The target is a Lactobacillaceae acetyl-CoA carboxylase, possibly just one domain of it.

Target sequence: MIDEQAETKLILTRLAPLFTAQWHCQYRIDVINNPYGAAINFFLDIRRTHHRERSIPLHTVATQDLEVLERIVWGIRQETALTLNFVNFGHVRWPHSQRWIH

Starting nanobody, numbered sequentially along the chain: EVQLQASGGGLVQAGGSLRLSCAASGRTSGFIFAAWFRQAPGKEREFVTAITRSGGVSSYTDSVKGRFTISRDNAKNTVYLEMNSLKPEDTAVYYCATPVPDENQSNGGWLSPWYWGQGTQVTVSS

Structure prediction before any mutation:
């Protein structure tokens, strides 16, 4: 059983201290559908001028259920307004909002 | 756009306390994840602390842990920084900031830049 609020809080807790160099940095959360592990991986990608891009693992959610994932993603957006990039989801819509996953 | 105004800075003796405020106006719907940064003379701006919309998650740079507390009052669109046990190395201009969403995907979904308020000077004398 997935506790969506707890998963959201874990992601946010890991994310918040990673904003330690803000002046020259760009950030994006990559949400990666792992077809082999039946899981969704969350990474913070950090891009800084004159430095190599970094990907820092935030959390792995042990489900591929889009209803569960939609609620977790909504929580992250409500708390931070951060941009998320969805990888390996195909051309499908969120079950509740009916917006395309992109 | 959102406009941010930091206030509450001043001159204080080492060991003293100050409380900074960051009030948001304009398009405050974008004032969600909020942070404090500081810039000492001759140094780059550095991260101090950040808070989520609900205040359920907050983070601090190591040098201020246990001494600084971030909080917010969403009814007033205001974020606070309570600074205790101040040290001369805390002397800086303090800025509040919020990330700019990439609403149109014009930057490939990458967040940058931050909206910044005017800074407020904090000076800690020894």
């Amino acid at each position: 059983m997935i506790d969506e609020q707890a998963e959201t809080k874990l992601i946010l807790t890991r994310l918040a201290p990673l904003f330690t160099a803000q002046w020259h940095c760009q950030y994006r959360i990559d949400v990666i559908n792992n077809p082999y592990g039946a899981a969704i991986n969350f990474f913070l990608d950090i891009r800084r001028t004159h430095h190599r891009e970094r990907s820092i693992p935030l959390h792995t959610v042990a489900t591929q259920d889009l209803e569960v994932l939609e609620r977790i993603v909504w929580g992250i957006r409500q708390e931070t307004a951060l941009t998320l990039n969805f990888v390996n989801f195909g051309h499908v819509r969120w079950p509740h909002s009916q917006r395309w996953i992109h | 756009e959102v406009q941010l105004q930091a206030s509450g800075g001043g001159l204080v003796q080492a060991g003293g306390s100050l409380r900074l405020s960051c009030a948001a106006s304009g398009r405050t719907s974008g004032f969600i994840f909020a942070a404090w940064f500081r810039q000492a003379p001759g140094k780059e701006r550095e991260f101090v602390t950040a808070i989520t919309r609900s205040g359920g998650v907050s983070s601090y740079t190591d040098s201020v842990k246990g001494r600084f507390t971030i909080s917010r009052d969403n009814a007033k669109n205001t974020v606070y920084l309570e600074m205790n046990s101040l040290k001369p190395e805390d002397t800086a201009v303090y800025y509040c900031a919020t990330p700019v969403p990439d609403e149109n995907q014009s930057n490939g979904g990458w967040l940058s830049p931050w909206y910044w308020g005017q800074g407020t000077q904090v000076t800690v004398s020894s």

All structures are computed, and each effect comes from comparing modelled interfaces rather than from measurement.

## Mutant 1

Binder Leu111, in CDR3, packs against target Tyr27 and Leu82 and forms a backbone hydrogen bond with Tyr27. What does L111V do?

Prediction: Binding is about the same, so the starting design remains the parent, the best design so far. Valine loses the Tyr27 packing but keeps the backbone bond and Leu82 contact, which apparently suffice.

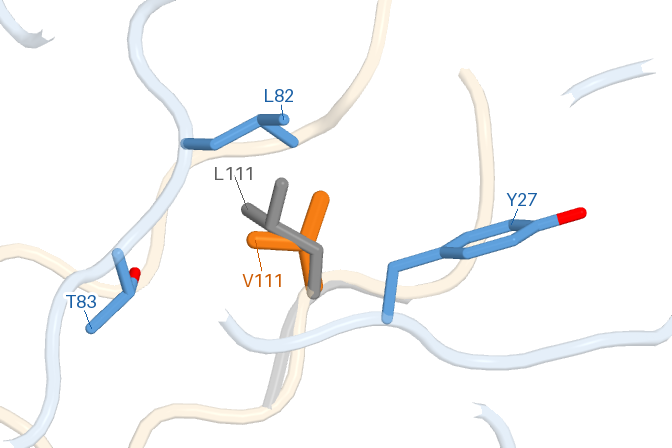
L111V beside target Tyr27, Leu82 and Thr83, with the old side chain gray, the new one orange and target residues blue. The close-ups each come from a single predicted structure, whose polar contacts are dashed; the text goes by what most predictions agree on, which may be fewer bonds.

## Mutant 2

Binder Phe33 rests on target Phe19 and Thr80, Arg53 hydrogen-bonds to target Gln78 and Glu79, and Asp102 grazes target Thr83. How does F33L+R53E+D102N fare?

Prediction: It scores far below the parent, with no reliable binding pose. A glutamate near target Glu79 could be repelled, though the mutations' effects cannot be separated.

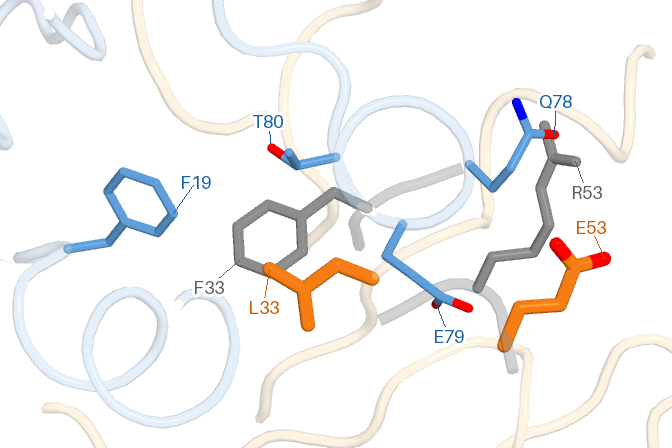
R53E and F33L with target Phe19, Gln78, Glu79 and Thr80.

## Mutant 3

Binder Trp110 covers target residues 26–28, 45–47 and Glu53, while the backbone of Gly108 bonds to target Arg28. What happens when both change along with Phe33, in F33G+G108D+W110Q?

Prediction: Binding is much weaker, and the model cannot place the nanobody confidently. Removing two aromatic rings probably costs too much buried surface.

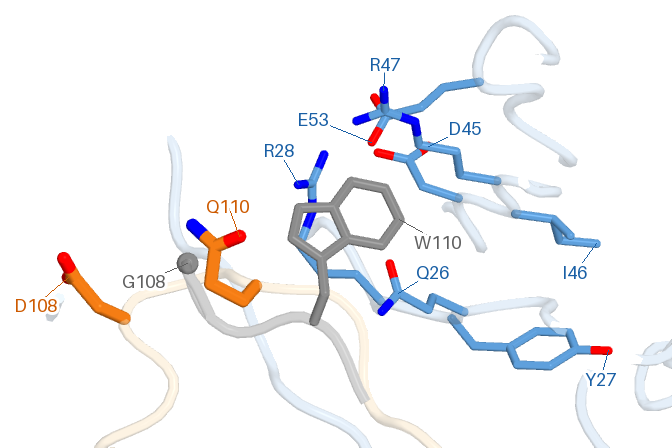
W110Q and G108D with target residues 26–28, 45–47 and Glu53.

## Mutant 4

Binder Pro99 lightly touches target Thr80 and Leu82, and Gly108 and Leu111 bond through their backbones to target Arg28 and Tyr27. Does P99T+G108W+L111H help?

Prediction: The complex is greatly destabilized, leaving no trustworthy pose. Replacing both a proline and a glycine may reshape CDR3.

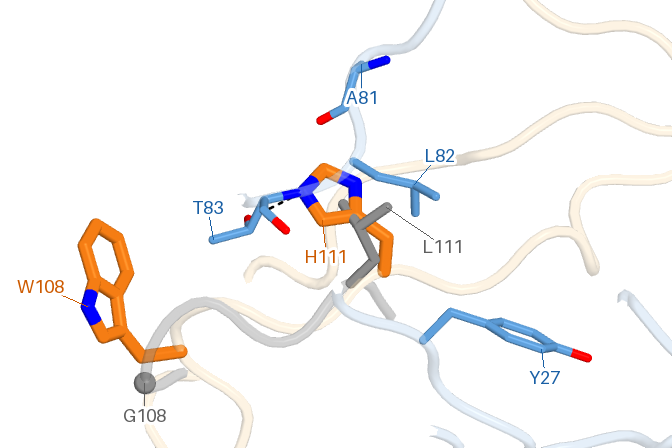
L111H and G108W near target Tyr27, Ala81, Leu82 and Thr83.

## Mutant 5

Binder Thr52 packs against and hydrogen-bonds to target Glu79, Gly108 bonds to target Arg28, and Ser112 brushes target Gln26. What follows from T52D+G108T+S112T?

Prediction: The mutant badly underperforms in silico and finds no convincing pose. One plausible cause is that aspartate confronts Glu79 with a like charge where a hydrogen-bond donor used to be.

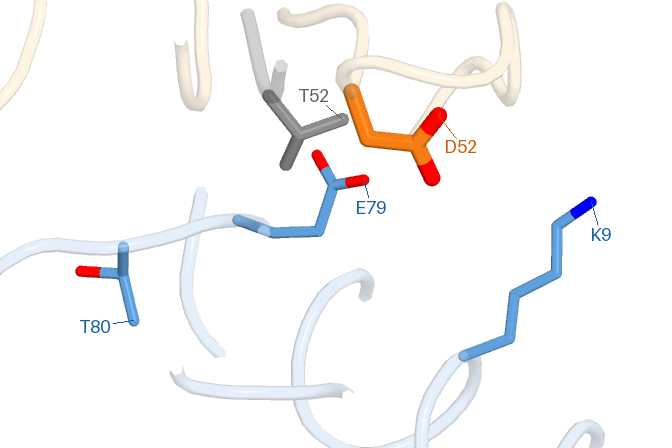
T52D with target Lys9, Glu79 and Thr80.

## Mutant 6

Binder Ser54 also hydrogen-bonds to target Glu79. What if it changes along with Phe33, on target Phe19 and Thr80, and the lightly engaged Ser112, in F33W+S54N+S112D?

Prediction: Binding is sharply diminished, and the pose is uncertain. Larger residues may crowd the area around target Glu79 and Thr80, but no single mutation can be blamed.

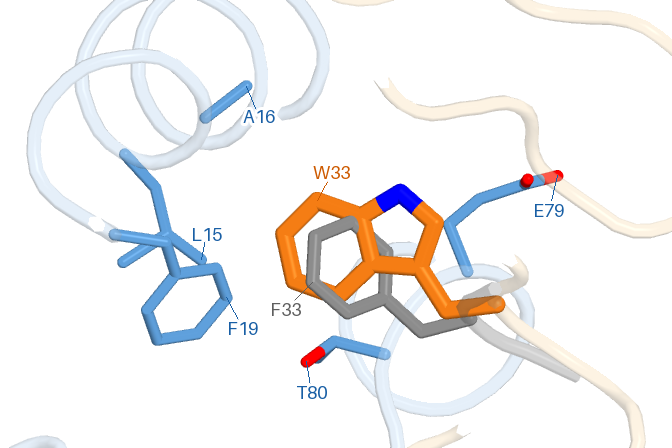
F33W with target Leu15, Ala16, Phe19, Glu79 and Thr80.

## Mutant 7

Binder Trp114 packs against target Phe19. What is the effect of W114H alone?

Prediction: It falls far below the parent, without a dependable pose. Histidine is smaller and more polar, so it probably covers Phe19 poorly or gives CDR3 less support.

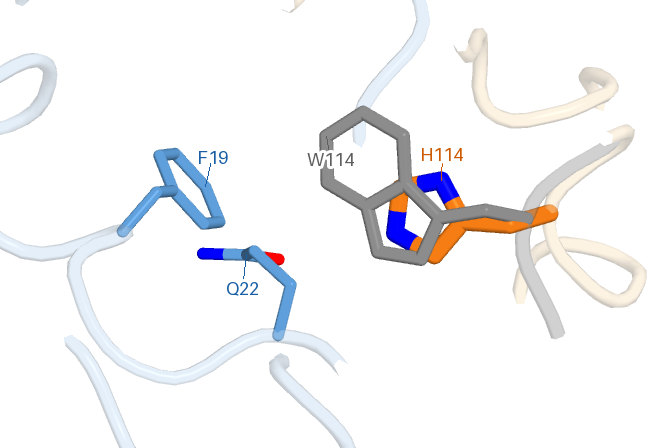
W114H, overlaid on the parent's pose, with target Phe19 and Gln22.

## Mutant 8

Binder Leu111 still lies against target Tyr27 and Leu82. How does L111W compare?

Prediction: Binding is stronger, and this mutant becomes the parent. Trp111 spreads over target residues 26–28, 45–47 and Glu53, while binder Trp110 gives up Arg28, Arg47 and Glu53. Binder Pro99 now packs on target Leu82, and Asp102 and Gln105 gain hydrogen bonds to target Ala81 and Arg99, respectively. The broad ring suits the patch's aromatic surface and long arginine side chains, and the gain may come from the loop resettling around it.

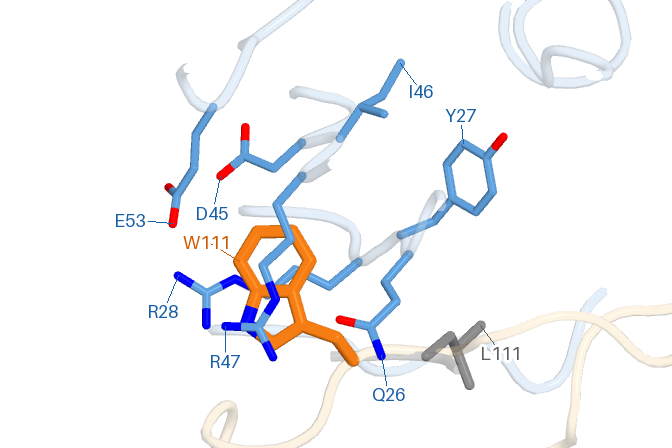
L111W with target residues 26–28, 45–47 and Glu53.

## Mutant 9

In this parent, binder Asn107 packs on target His102, while Gly108 and Ser112 make backbone bonds to target Arg28 and Tyr27. What does N107Y+G108M+S112V do?

Prediction: It underperforms the parent in silico. Val112 packs on target Thr83, Tyr107 only skims it, and Met108 finds no lasting partner. All three earlier contacts are gone, suggesting that the added bulk displaces the loop.

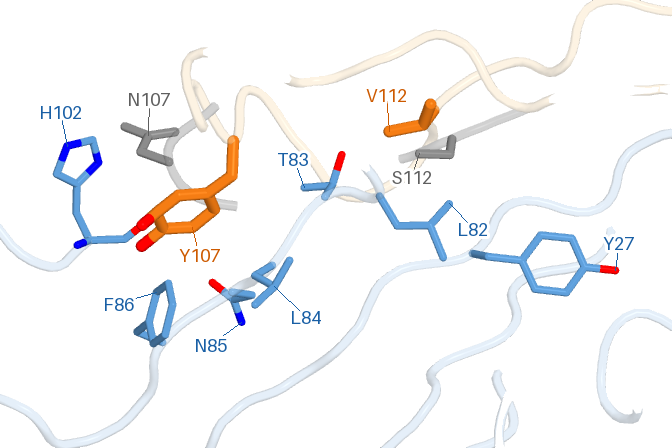
S112V and N107Y near target Tyr27, residues 82–86 and His102.

## Mutant 10

Binder Asp102 now hydrogen-bonds to target Ala81 and Thr83 and packs on the latter. Is D102T an improvement?

Prediction: Binding is weaker. Threonine hardly reaches Thr83, and binder Gln105 loses target Arg77 and Arg99. New packing elsewhere apparently fails to offset the lost polar contacts.

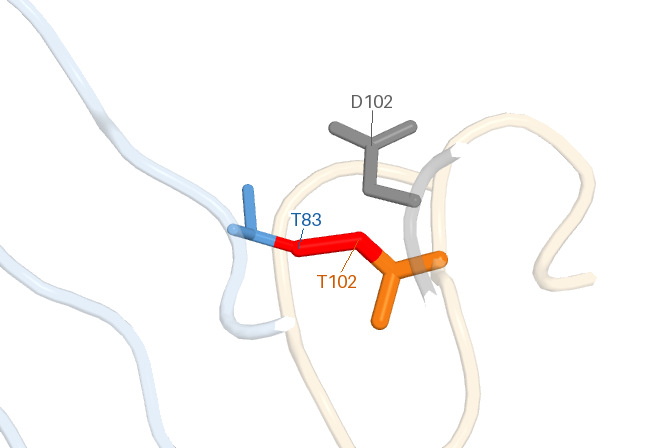
D102T beside target Thr83, with the parent overlaid on the mutant's pose.

## Mutant 11

Binder Gly108 bonds to target Arg28 through its backbone. What does G108S change?

Prediction: The mutant scores level with the parent, which is kept. Serine holds no steady target contact, and binder Gln105 trades its hydrogen bond to target Arg99 for one to Arg77. The Arg28 bond seems dispensable here.

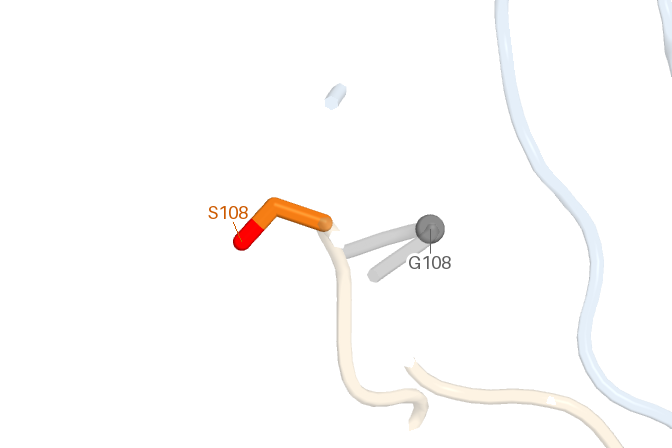
G108S, with the parent overlaid on the mutant's pose and no target residue near enough to draw.

## Mutant 12

Binder Asn107 leans on target His102. How does N107S fare?

Prediction: Binding is essentially unchanged, and the parent stays. Serine also packs on His102, so this contact does not seem to need the amide.

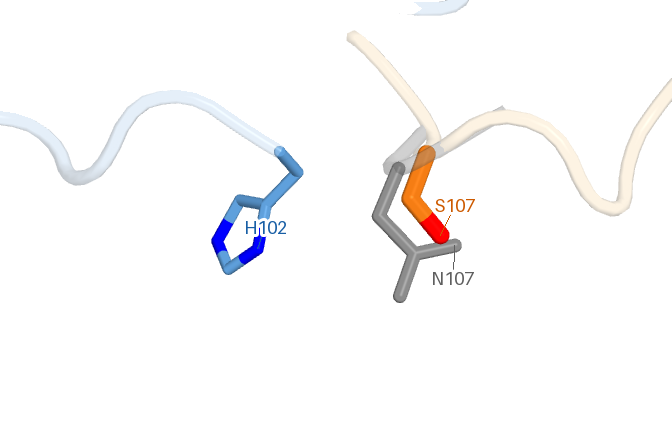
N107S beside target His102.

## Mutant 13

Binder Ala50, in CDR2, makes only glancing contact with target Ala16. Does A50G matter?

Prediction: The complex is destabilized. Glycine loses that contact, and binder Trp110 loses a backbone bond to target Thr83. That bond also vanished in the previous two mutants without penalty, so the contacts explain little. Glycine may instead loosen the nanobody's own structure.

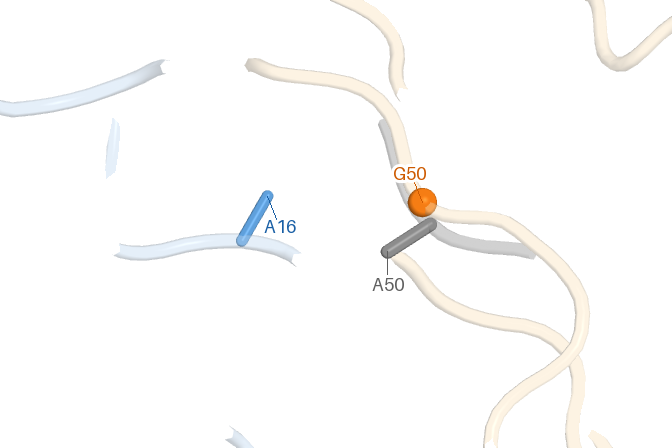
A50G beside target Ala16.

## Mutant 14

Binder Ser59 brushes target Ala16 and Pro17, Pro101 grazes target Ala81, and Trp111 covers the patch around target Arg28 and Arg47. What comes of S59K+P101E+W111I?

Prediction: Binding is greatly diminished, with no credible pose. Isoleucine probably cannot cover the ring's footprint, though the two new charges may contribute.

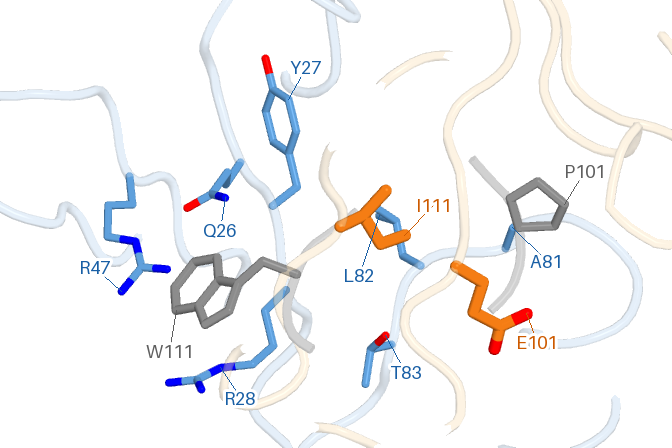
W111I and P101E with target residues 26–28, Arg47 and 81–83.

## Mutant 15

Binder Ile32 packs on target Thr80 and Ala81, Phe33 on target Ala16, Phe19 and Thr80, and Trp110 makes a backbone bond to target Thr83. What does I32T+F33I+W110G do?

Prediction: It boosts binding and becomes the parent. Thr32 keeps the packing and adds a hydrogen bond to the Ala81 backbone, Ile33 still meets Phe19 and Thr80, and Gly110 barely engages the target. Binder Pro101 and Ser112 gain packing on target Ala81 and Leu82, while Asp102 loses its hydrogen bonds. Trp110 may have become expendable once Trp111 covered its patch, but the credit belongs to the combination.

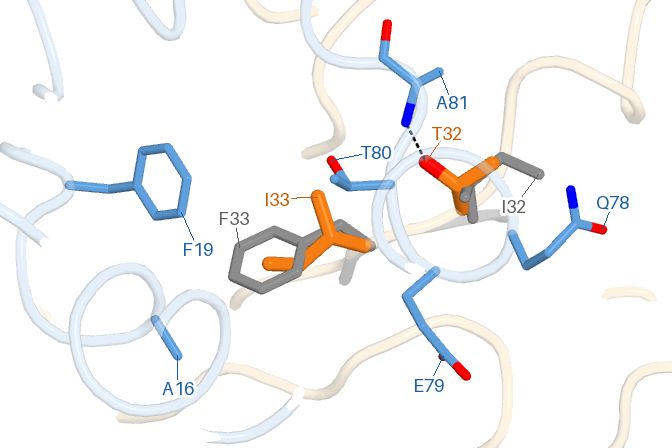
F33I and I32T with target Ala16, Phe19 and residues 78–81.

## Mutant 16

Binder Val57 packs on target Lys9, Leu12 and Thr13. Asp102 now only brushes target Thr83, as Gly108 does target Asn85 and His102. How does V57I+D102K+G108S compare?

Prediction: It scores far below the parent. Ile57 keeps the same partners, while Lys102 and Ser108 have no steady ones. These small contact changes do not explain so large a drop.

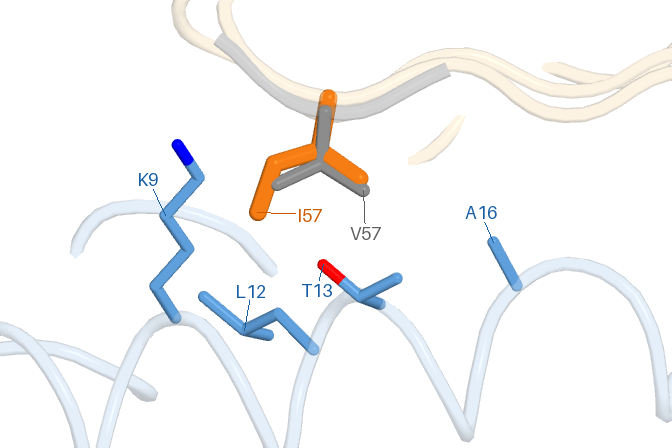
V57I with target Lys9, Leu12, Thr13 and Ala16.

## What the predictions favor

The best design is mutant 15, carrying I32T+F33I+W110G+L111W. Its predicted binding is much stronger than the starting design's, with moderate confidence in the interface.

Final sequence: EVQLQASGGGLVQAGGSLRLSCAASGRTSGFTIAAWFRQAPGKEREFVTAITRSGGVSSYTDSVKGRFTISRDNAKNTVYLEMNSLKPEDTAVYYCATPVPDENQSNGGGWSPWYWGQGTQVTVSS

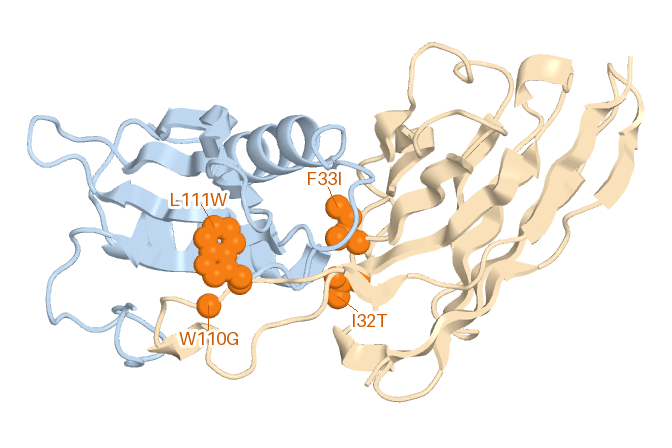
The final complex, with the target pale blue, the binder pale orange and side chains that differ from the start as orange spheres.

The predictions favor a tryptophan over the target patch spanning Tyr27, Arg28 and Arg47, best supplied from binder position 111, with Ser112 bonding to target Tyr27 and Thr83. Target Phe19 suits hydrophobic cover from binder Trp114 and Ile33, and the target helix around Leu12 accommodates binder Val57. Target Gln78 and Glu79 are met by hydrogen-bond donors at binder positions 52–54, and the Ala81 backbone by binder Thr32.

Binder positions 107 and 108 each tolerated serine as a lone change. The predictions disfavor histidine at 114, glycine at 50 and threonine in place of Asp102. Acidic residues facing target Glu79 and bulky ones at binder positions 107–108 also look worth avoiding, though that evidence comes only from combined mutations.